The target was human proteasome assembly chaperone 3.

Target sequence: MEDTPLVISKQKTEVVCGVPTQVVCTAFSSHILVVVTQFGKMGTLVSLEPSSVASDVSKPVLTTKVLLGQDEPLIHVFAKNLVAFVSQEAGNRAVLLAVAVKDKSMEGLKALREVIRVCQVW

Starting antibody Fv, with each chain numbered sequentially: VH: QVQLVQSGAEVKKPGASVKVSCKASGYTSTEADINWVRQAPGQGLEWMGDIFLKVGGDQYDKKFQGRVTMTRDTSISTAYMELSRLRSDDTAVYYCAREKLDPDPDEEDYVWGQGTTVTVSS VL: DIQMTQSPSFLSASVGDRVTITCRASQGIELMLAWYQQKPEKAPKRLIYAISKLESGVPSRFSGSGSGTEFTLTISSLQPEDFATYYCQQDFSYPLTFGQGTKLEIK

Modelled complex:
Amino acid sequence: MEDTPLVISKQKTEVVCGVPTQVVCTAFSSHILVVVTQFGKMGTLVSLEPSSVASDVSKPVLTTKVLLGQDEPLIHVFAKNLVAFVSQEAGNRAVLLAVAVKDKSMEGLKALREVIRVCQVW
Amino acid sequence: QVQLVQSGAEVKKPGASVKVSCKASGYTSTEADINWVRQAPGQGLEWMGDIFLKVGGDQYDKKFQGRVTMTRDTSISTAYMELSRLRSDDTAVYYCAREKLDPDPDEEDYVWGQGTTVTVSS
Amino acid sequence: DIQMTQSPSFLSASVGDRVTITCRASQGIELMLAWYQQKPEKAPKRLIYAISKLESGVPSRFSGSGSGTEFTLTISSLQPEDFATYYCQQDFSYPLTFGQGTKLEIK
């Protein structure tokens, strides 16, 4: 009759520090997809996956991999700071991030995280 | 250059409510996060919640969930925190703090109000 | 909730000393660590954000370092105006949490 959705998605377009920004969050059983795009671009695809290989197995370490796009150290730092909180709040689900953001500074990060939180599906 | 001016001290009885205002003077934008932090006599700092001025997203510590409401009126550059069903252990100094989310090289990124003393006594 | 634990809780030092205060998070917080200074009967002031970035107007004798779950604030040559209580704070996940504070007094 009525089906509970297998996939939950939310999106928001917001002007962030003068730049039109689109955020989409989609929840899957084992992953959260997060899309943060500016200027209509898909950007870089980054996988963030928890790992319990550290000596404190109660505190998973996130491993980042660039799946598509240019792999440089800045994108790994930016991706973790942008969406690691999503993995934590979602019960250590992996996060797949598609990100096309011009300003990757720490000063602009909190504004982007707020739009992601508006799109919370976890 | 931005200054935050909070409303004056309040004396309340248990069970009452208090609403503290926090007005920004000077040039301000809605690219900001307003935090509310309290400090009981002789104690450390306690984060209560925040509200993002542009999108209106608010988050509260679960300790205050159901008793606190944070709002803003961007037309007069003022944020509000209302705490209801006051108890004697709510006696504290209540601070607002504004974190600027967009870069402006001539402005401090994080500014605090002077504090509002709320005393709850029978 | 992420617990932030500072050490020491109390520190006595002389002008000119090098002082180090540590802060330990109960889990990783990436770069989302800030340091605050509070003088008696005054509002706090943020000194450092993102572990090591100094706020505008903060003297260069202040520095921050650390990663993962362990962070330090260092004052390289203590001045009379540096006697205060210092707090660390994480802003990685809600609720945002402060350390319990470190009171720094003149010896």
């Amino acid at each position: 009759m009525e089906d509970t959705p297998l996939v939950i998605s939310k999106q928001k377009t917001e002007v962030v520090c003068g730049v039109p920004t689109q955020v989409v969050c989609t929840a899957f059983s084992s992953h959260i997809l997060v899309v943060v795009t500016q200027f209509g671009k898909m950007g870089t695809l980054v996988s963030l996956e928890p790992s319990s290989v550290a000596s404190d197995v109660s505190k998973p370490v996130l491993t980042t991999k660039v799946l598509l796009g240019q792999d440089e150290p800045l994108i790994h730092v930016f991706a973790k700071n942008l969406v690691a909180f999503v993995s934590q709040e979602a019960g250590n689900r992996a996060v797949l991030l598609a990100v096309a953001v011009k300003d990757k500074s720490m000063e602009g990060l909190k504004a982007l995280r707020e739009v992601i939180r508006v799109c919370q599906v976890w | 250059q931005v200054q935050l001016v909070q409303s004056g001290a309040e004396v309340k009885k248990p069970g009452a409510s208090v609403k503290v205002s926090c007005k920004a003077s000077g040039y301000t934008s809605t690219e900001a996060d307003i935090n509310w932090v309290r400090q009981a006599p002789g104690q450390g700092l306690e984060w209560m919640g925040d509200i993002f001025l542009k999108v209106g997203g608010d988050q509260y510590d679960k300790k205050f969930q159901g008793r606190v409401t944070m709002t803003r009126d961007t037309s007069i550059s003022t944020a509000y925190m209302e705490l209801s069903r006051l108890r004697s252990d709510d006696t504290a100094v209540y601070y607002c703090a504004r974190e600027k989310l967009d870069p402006d090289p001539d402005e401090e990124d994080y500014v605090w109000g002077q504090g509002t003393t709320v005393t709850v006594s029978s | 909730d992420i617990q932030m634990t500072q050490s020491p809780s109390f520190l006595s030092a002389s002008v000119g000393d090098r002082v180090t205060i540590t802060c330990r998070a109960s889990q990783g917080i990436e770069l989302m660590l800030a340091w605050y200074q509070q003088k008696p009967e005054k509002a706090p002031k943020r000194l450092i954000y993102a572990i090591s970035k100094l706020e505008s107007g903060v003297p260069s004798r202040f520095s921050g370092s650390g990663s993962g779950t362990e962070f330090t604030l260092t004052i390289s040559s203590l001045q009379p105006e540096d006697f205060a209580t210092y707090y660390c704070q994480q802003d990685f996940s809600y609720p945002l949490t402060f350390g319990q504070g470190t009171k720094l007094e003149i010896k």

All structures and binding effects described here were computed, and would need experiments to confirm them.

The first design made the mutation light S93L in CDR-L3, where the serine only grazed target Q88, E89 and R113. It was predicted to bind about as avidly as the starting antibody, which remained the current lead. The leucine lay against target F85, Q88 and E89, but heavy V55 lost its contacts with target E14 and E114, which may have offset any gain.

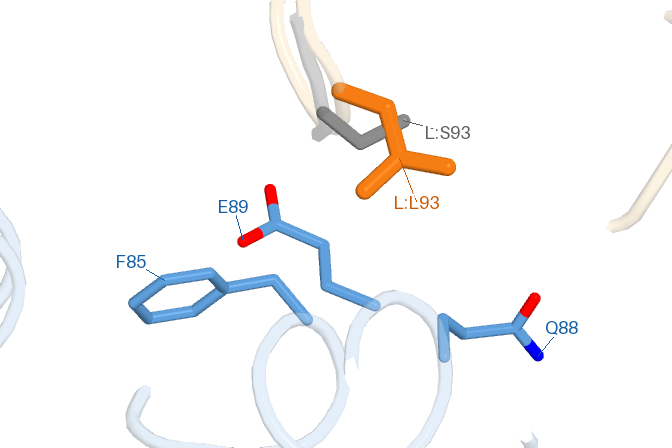
Light S93L beside target F85, Q88 and E89, with the old side chain gray, the new one orange and target residues blue. In every panel, a dashed line is a polar contact in that particular model; some don't hold up in repeat predictions, and the text doesn't count them.

Light F92S replaced a phenylalanine that rested on target A84 and F85 and made a backbone hydrogen bond to target R113. In the predictions, the mutation appeared to compromise binding severely. No reliable arrangement of the complex emerged. Serine was probably too short to cover this helical surface.

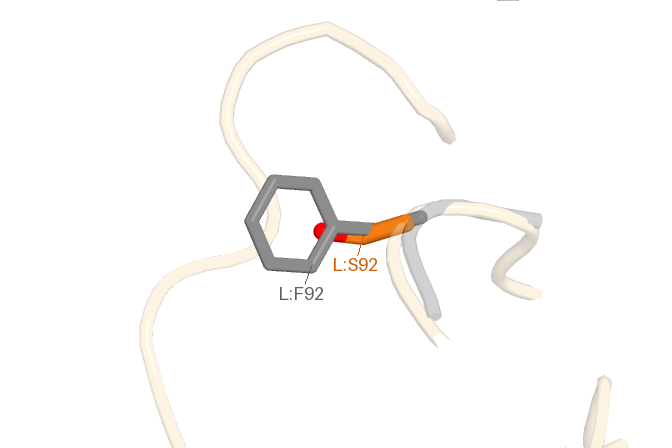
Light F92S, with the old binder overlaid on the new pose and no target residue near enough to draw.

The next design combined heavy D109K, light D91E and light S93L. Heavy D109 had no stable target contact, light D91 barely reached target K110 and R113, and light S93 skimmed target Q88, E89 and R113. Binding was computed to be stronger than that of the current lead, and all three mutations were carried forward. Heavy K109 formed a salt bridge with target E107, light E91 formed one with target K110 and a backbone hydrogen bond to R113, and light L93 covered target F85 and E89. Better charge pairing was a plausible cause, although neither charged substitution was tested alone.

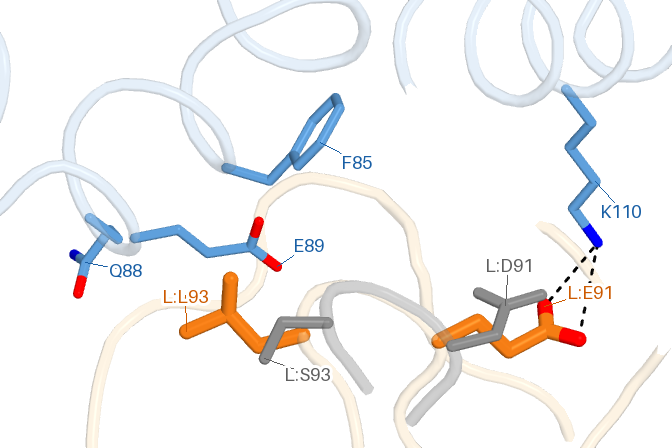
Light S93L and D91E with target F85, Q88, E89 and K110.

Heavy D102F was then joined with light F92W and L93S. Heavy D102 had brushed target C17 and E107, light F92 had contacted target A84, F85, Q88 and R113, and light L93 had covered target F85 and E89. With these mutations, the complex was predicted to form far less readily than with the current lead. The binder could not be placed with confidence. Tryptophan may have been too bulky for its site, but the other mutations could equally have been responsible.

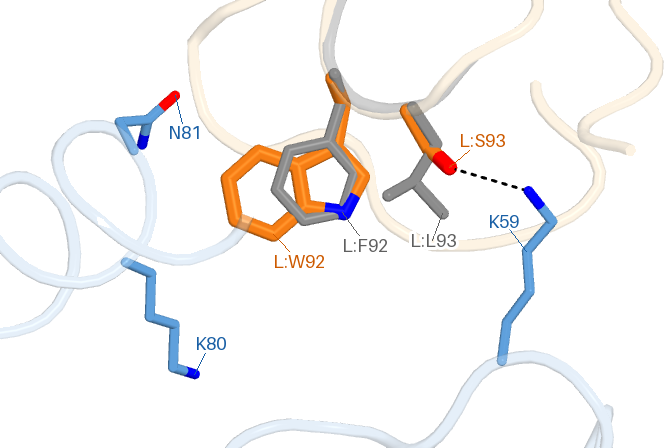
Light F92W and L93S near target K59, K80 and N81, with the old binder overlaid on the new pose.

Another design carried heavy V55H, heavy E99Q and light L93E. Heavy V55 had sat against target E14 and V118, heavy E99 had formed a salt bridge with target K110, and light L93 had touched target F85 and E89. This binder was expected to grip the target much more loosely than the current lead, and its position was too uncertain to show contacts. Removing a charge partner of target K110 and placing an acid near target E89 were both plausible costs.

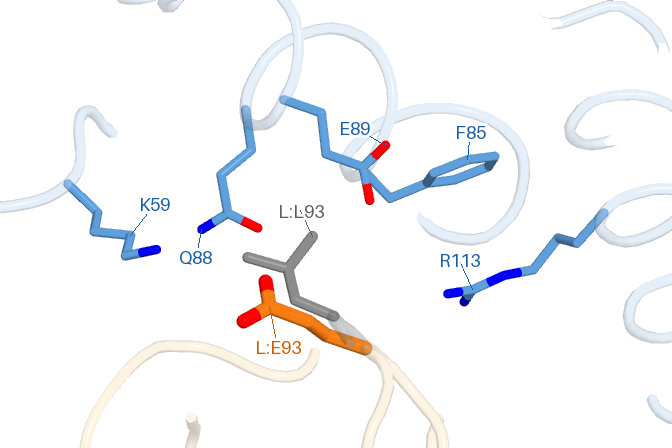
Light L93E with target K59, F85, Q88, E89 and R113.

Heavy D33Y, heavy F52Y and light M32F came next. Heavy D33 had sat near the similarly charged target E114, heavy F52 had leaned on that glutamate, and light M32 had touched target M106 and R113. The design was predicted to bind about as avidly as the current lead and was not kept. Heavy Y33 contacted target K110 and hydrogen-bonded to E114, heavy Y52 stayed on target E114, and light F32 added target N81 and K110. Backbone hydrogen bonds from light L31 and E91 were lost, perhaps cancelling the gains.

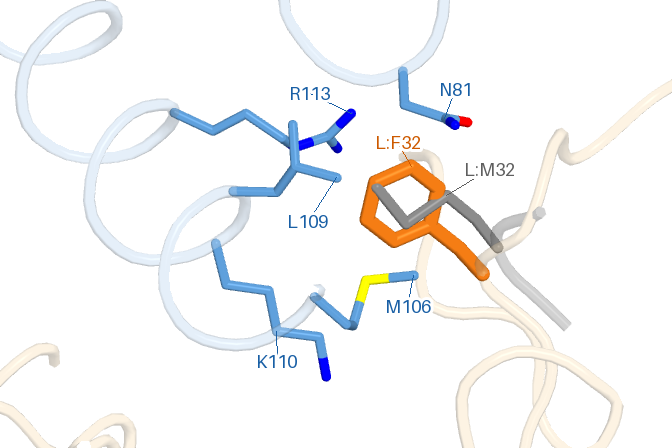
Light M32F among target N81, M106, L109, K110 and R113.

Light E91W, F92S and L93H changed consecutive residues of CDR-L3. That stretch had supplied a salt bridge to target K110, backbone hydrogen bonds to R113, and packing against A84, F85, Q88 and E89. As modelled, the mutations appeared to weaken binding greatly relative to the current lead, and no dependable pose was found. Light F92S had been very damaging alone, so the result said little about its companions.

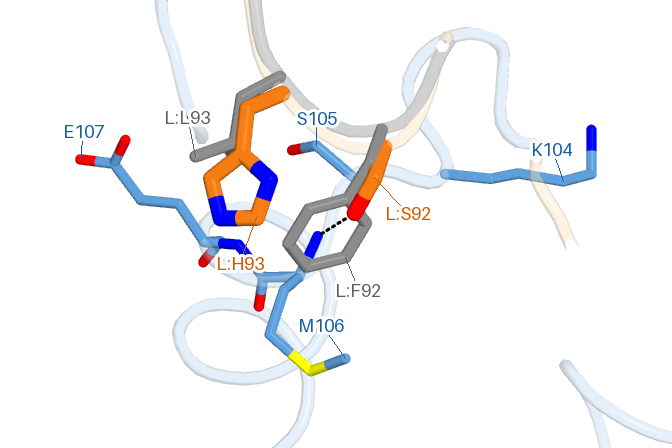
Light F92S and L93H near target K104, S105, M106 and E107, with the old binder overlaid on the new pose.

Light L93N put a polar side chain in place of the leucine lying on target F85 and E89. This design's computed binding was slightly weaker than the current lead's. The asparagine hydrogen-bonded to target Q88 but gave up the leucine's packing, and the salt bridge from heavy K109 to target E107 also disappeared. Together with the neutral light S93L, this suggested that packing by this leucine contributed only modestly.

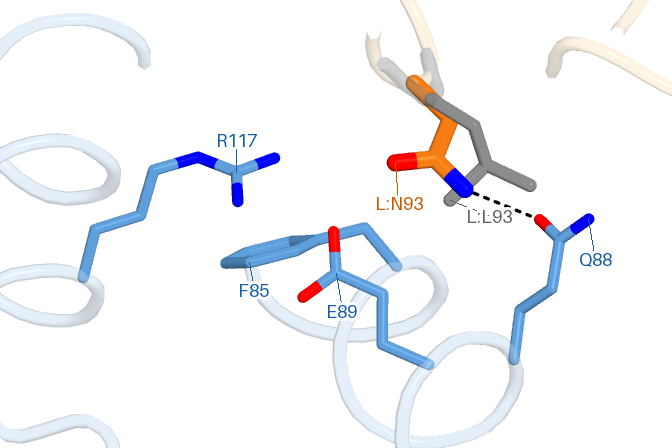
Light L93N with target F85, Q88, E89 and R117.

Heavy D33A, in CDR-H1, trimmed the aspartate near target E114 to a methyl group. The complex was predicted to form more readily, and this design became the current lead. Alanine made no stable target contact, so the likely benefit was relief of repulsion between acids. Heavy D50 also no longer lay close to target E114, while heavy V55 gained contact with that glutamate and heavy Q59 with target R117.

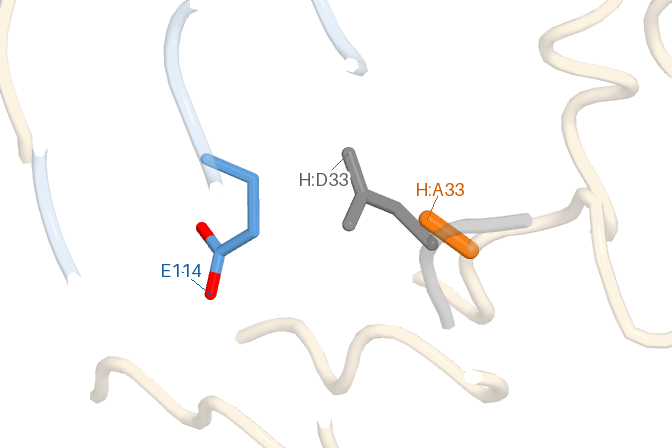
Heavy D33A beside target E114.

Heavy V55L lengthened a CDR-H2 side chain that touched target E14, E114 and V118. With this mutation, the binder was expected to hold the target more loosely than the current lead did. The leucine met target E114, V115 and V118 and made a backbone hydrogen bond to E114, but left E14. These local contacts did not clearly explain the loss. Hydrogen bonds from light Q27 and L31 disappeared, hinting at a wider shift in fit.

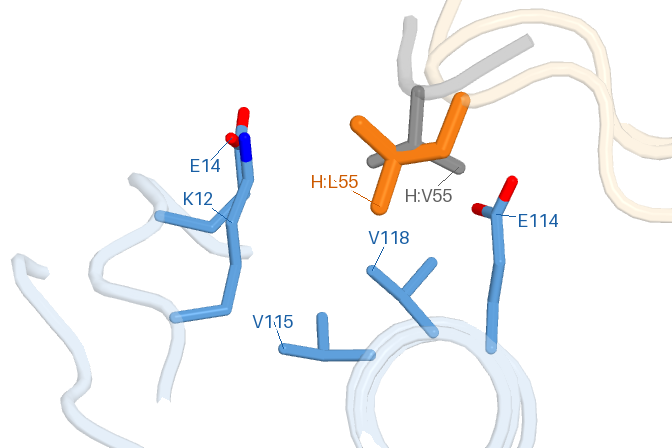
Heavy V55L with target K12, E14, E114, V115 and V118.

In the same loop, heavy G57T added a side chain where glycine had scarcely reached target E114. The design was predicted to bind slightly less avidly than the current lead. Threonine hydrogen-bonded to target E114, but heavy V55 came away from target E114 and V118. The new bond may not have repaid the packing its neighbour lost.

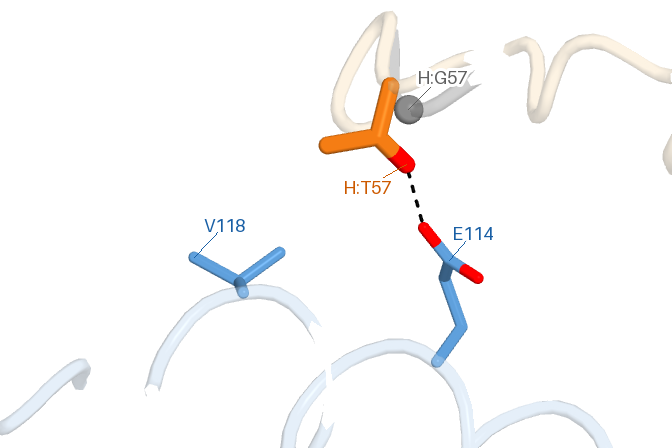
Heavy G57T beside target E114 and V118.

Heavy E31N altered a CDR-H1 glutamate that rested on target C17 and hydrogen-bonded to its backbone. In the predictions the mutation appeared neutral, and the current lead stayed. The asparagine had no consistent target contact, while heavy K54 gained a salt bridge with target E14. The contact with target C17 was apparently either minor or readily compensated.

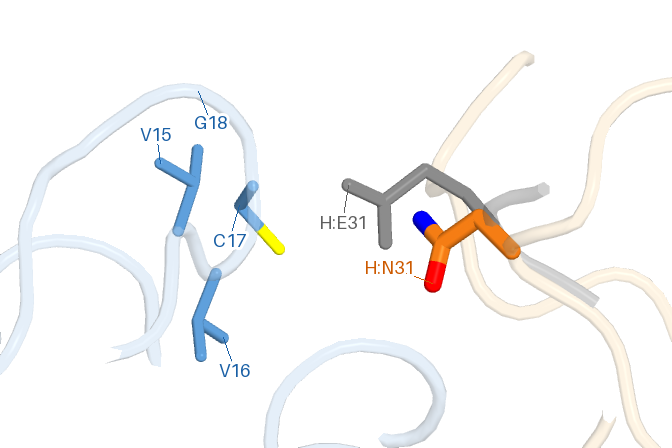
Heavy E31N near target V15, V16, C17 and G18.

Heavy V55H, Q59E and E99Q were made together. The valine had touched target E14, E114 and V118, the glutamine had lain against target R117, and the glutamate had paired with target K110. Computed binding was far weaker than that of the current lead, with no trustworthy pose. Heavy V55H and E99Q had now appeared together in two large losses, which cast suspicion on the pair without separating their effects.

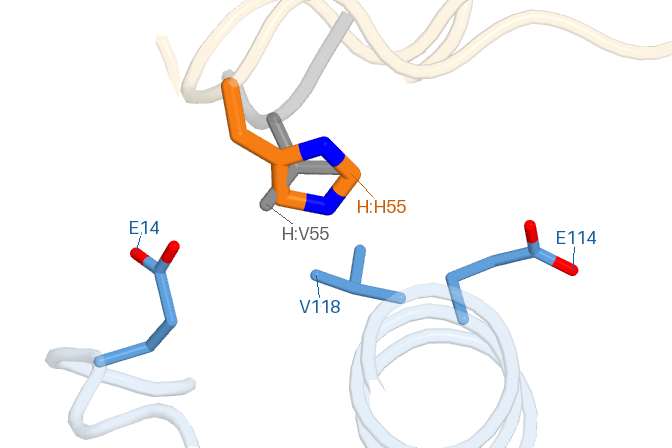
Heavy V55H with target E14, E114 and V118.

The next design brought together heavy A33L, V55L and G57T. The alanine had no regular target partner, the valine touched target E14, E114 and V118, and the glycine grazed target E114. The complex was predicted to form more readily, making this design the current lead. Heavy L33 lay against target K110 and E114, and heavy L55 against target E14, V115 and V118. Heavy T57 hydrogen-bonded to target E114 and reached R117 and V118. Heavy V55L and G57T had each been unfavorable alone, so either heavy L33 outweighed them or the mutations fitted better together. Heavy A33L was never isolated.

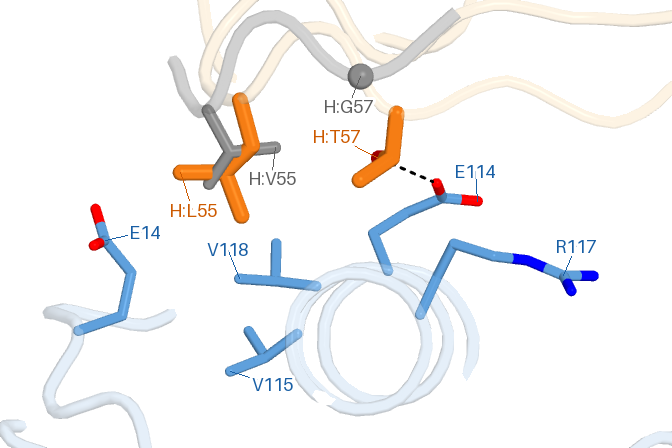
Heavy V55L and G57T with target E14, E114, V115, R117 and V118.

Heavy L33Q was combined with light Q27F and L93Y. Heavy L33 had contacted target K110 and E114, light Q27 had brushed target K59, and light L93 had covered target A84, F85 and Q88. This binder was expected to grip far more loosely than the current lead. Heavy Q33 exchanged packing for a hydrogen bond to target E114, light F27 reached target P60 and L62, and light Y93 kept the leucine's partners. Lost nonpolar contact at heavy 33 may have contributed, as may the bulk of either new ring.

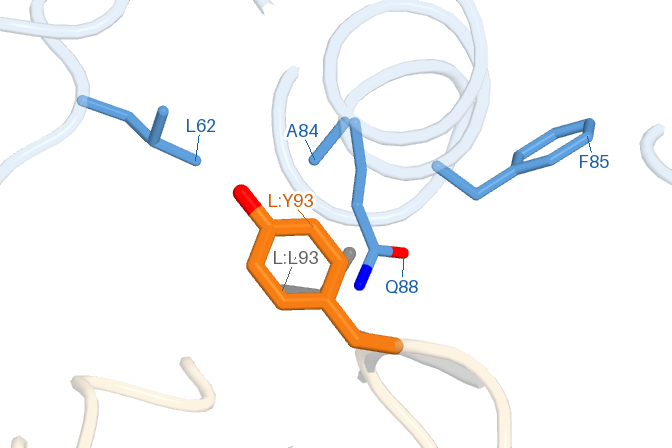
Light L93Y with target L62, A84, F85 and Q88.

Heavy T57S, D58T and K100R followed. Heavy T57 had hydrogen-bonded to target E114 and touched R117 and V118, while heavy D58 and K100 made only glancing contact with target R117 and E107, respectively. The design was predicted to bind about as avidly as the current lead, which was retained. Heavy S57 kept the hydrogen bond and the contact with target R117, though not V118, and the other two positions stayed peripheral. The mutations probably changed too little at the interface to matter.

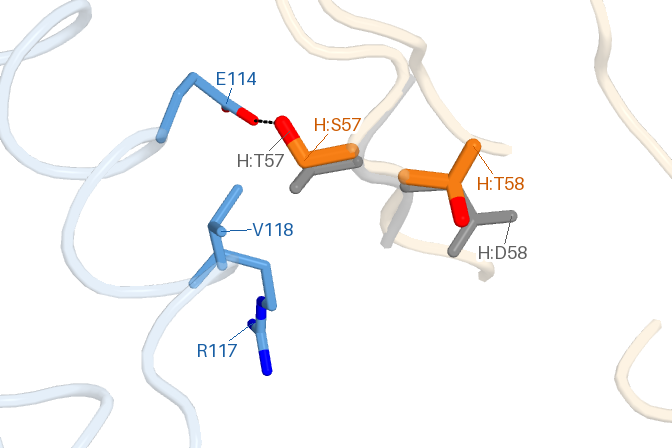
Heavy T57S and D58T near target E114, R117 and V118.

Light F92K replaced the phenylalanine that by then lay on target K80, N81 and A84, with its backbone hydrogen bond to R113. As modelled, the mutation appeared to be neutral, and the current lead was unchanged. Lysine preserved both the contact with target A84 and the backbone bond. Its long aliphatic stem probably supplied packing that serine could not, suggesting that an aromatic ring was not required here.

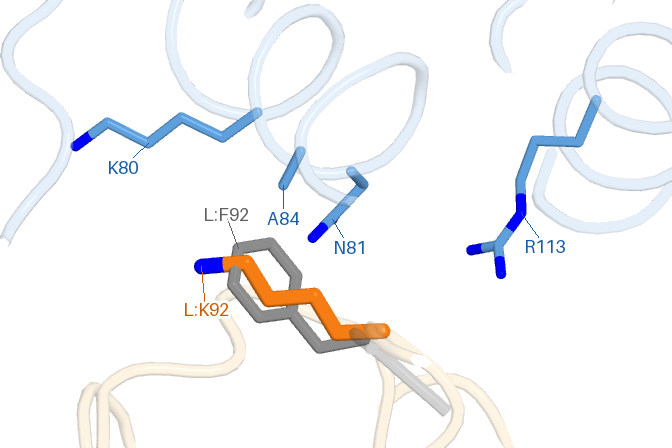
Light F92K with target K80, N81, A84 and R113.

The best design overall was the one that introduced heavy A33L, V55L and G57T. It differed from the start by heavy D33L, V55L, G57T and D109K and by light D91E and S93L. Its predicted binding was far stronger than the starting antibody's, and its interface was modelled with confidence.

Its sequence: VH: QVQLVQSGAEVKKPGASVKVSCKASGYTSTEALINWVRQAPGQGLEWMGDIFLKLGTDQYDKKFQGRVTMTRDTSISTAYMELSRLRSDDTAVYYCAREKLDPDPDEEKYVWGQGTTVTVSS VL: DIQMTQSPSFLSASVGDRVTITCRASQGIELMLAWYQQKPEKAPKRLIYAISKLESGVPSRFSGSGSGTEFTLTISSLQPEDFATYYCQQEFLYPLTFGQGTKLEIK

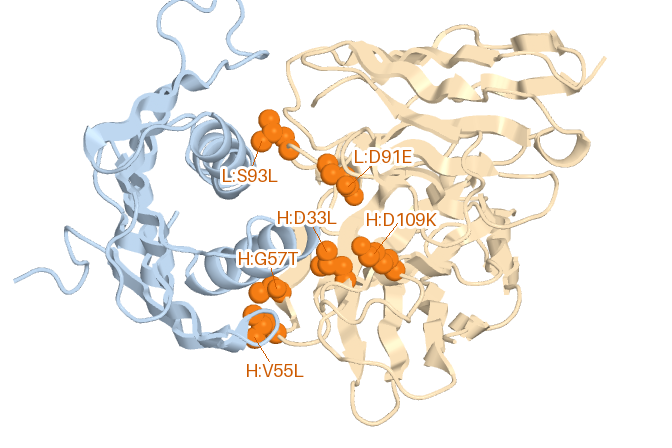
The whole final complex, with the target pale blue, the binder pale orange and side chains that differ from the start as orange spheres.

The predictions favored a binder that matched the alternating charges along the target helix bearing E107, K110 and E114. In the best design, lysine at heavy 109 faced target E107, and glutamates at heavy 99 and light 91 faced target K110, although none of these pairings was tested alone. The clearest single gain came from removing the acid at heavy 33, beside target E114. Alanine served there, and leucine did better when accompanied by leucine at heavy 55 and a small hydroxyl side chain at heavy 57. Those three are best treated as a set, since the mutations at heavy 55 and 57 each lowered predicted binding alone.

On the target helix spanning K80 to E89, the predictions favored a long side chain at light 92 that reached target A84, whether phenylalanine or lysine, and mildly preferred leucine to asparagine at light 93. Heavy 31, 58 and 100 tolerated the substitutions tried. The clearest things to avoid were serine at light 92 and aspartate at heavy 33. Heavy V55H with E99Q, glutamine at heavy 33, tryptophan at light 91 or 92, and acidic or aromatic residues at light 93 also warranted caution, though each was seen only alongside other mutations.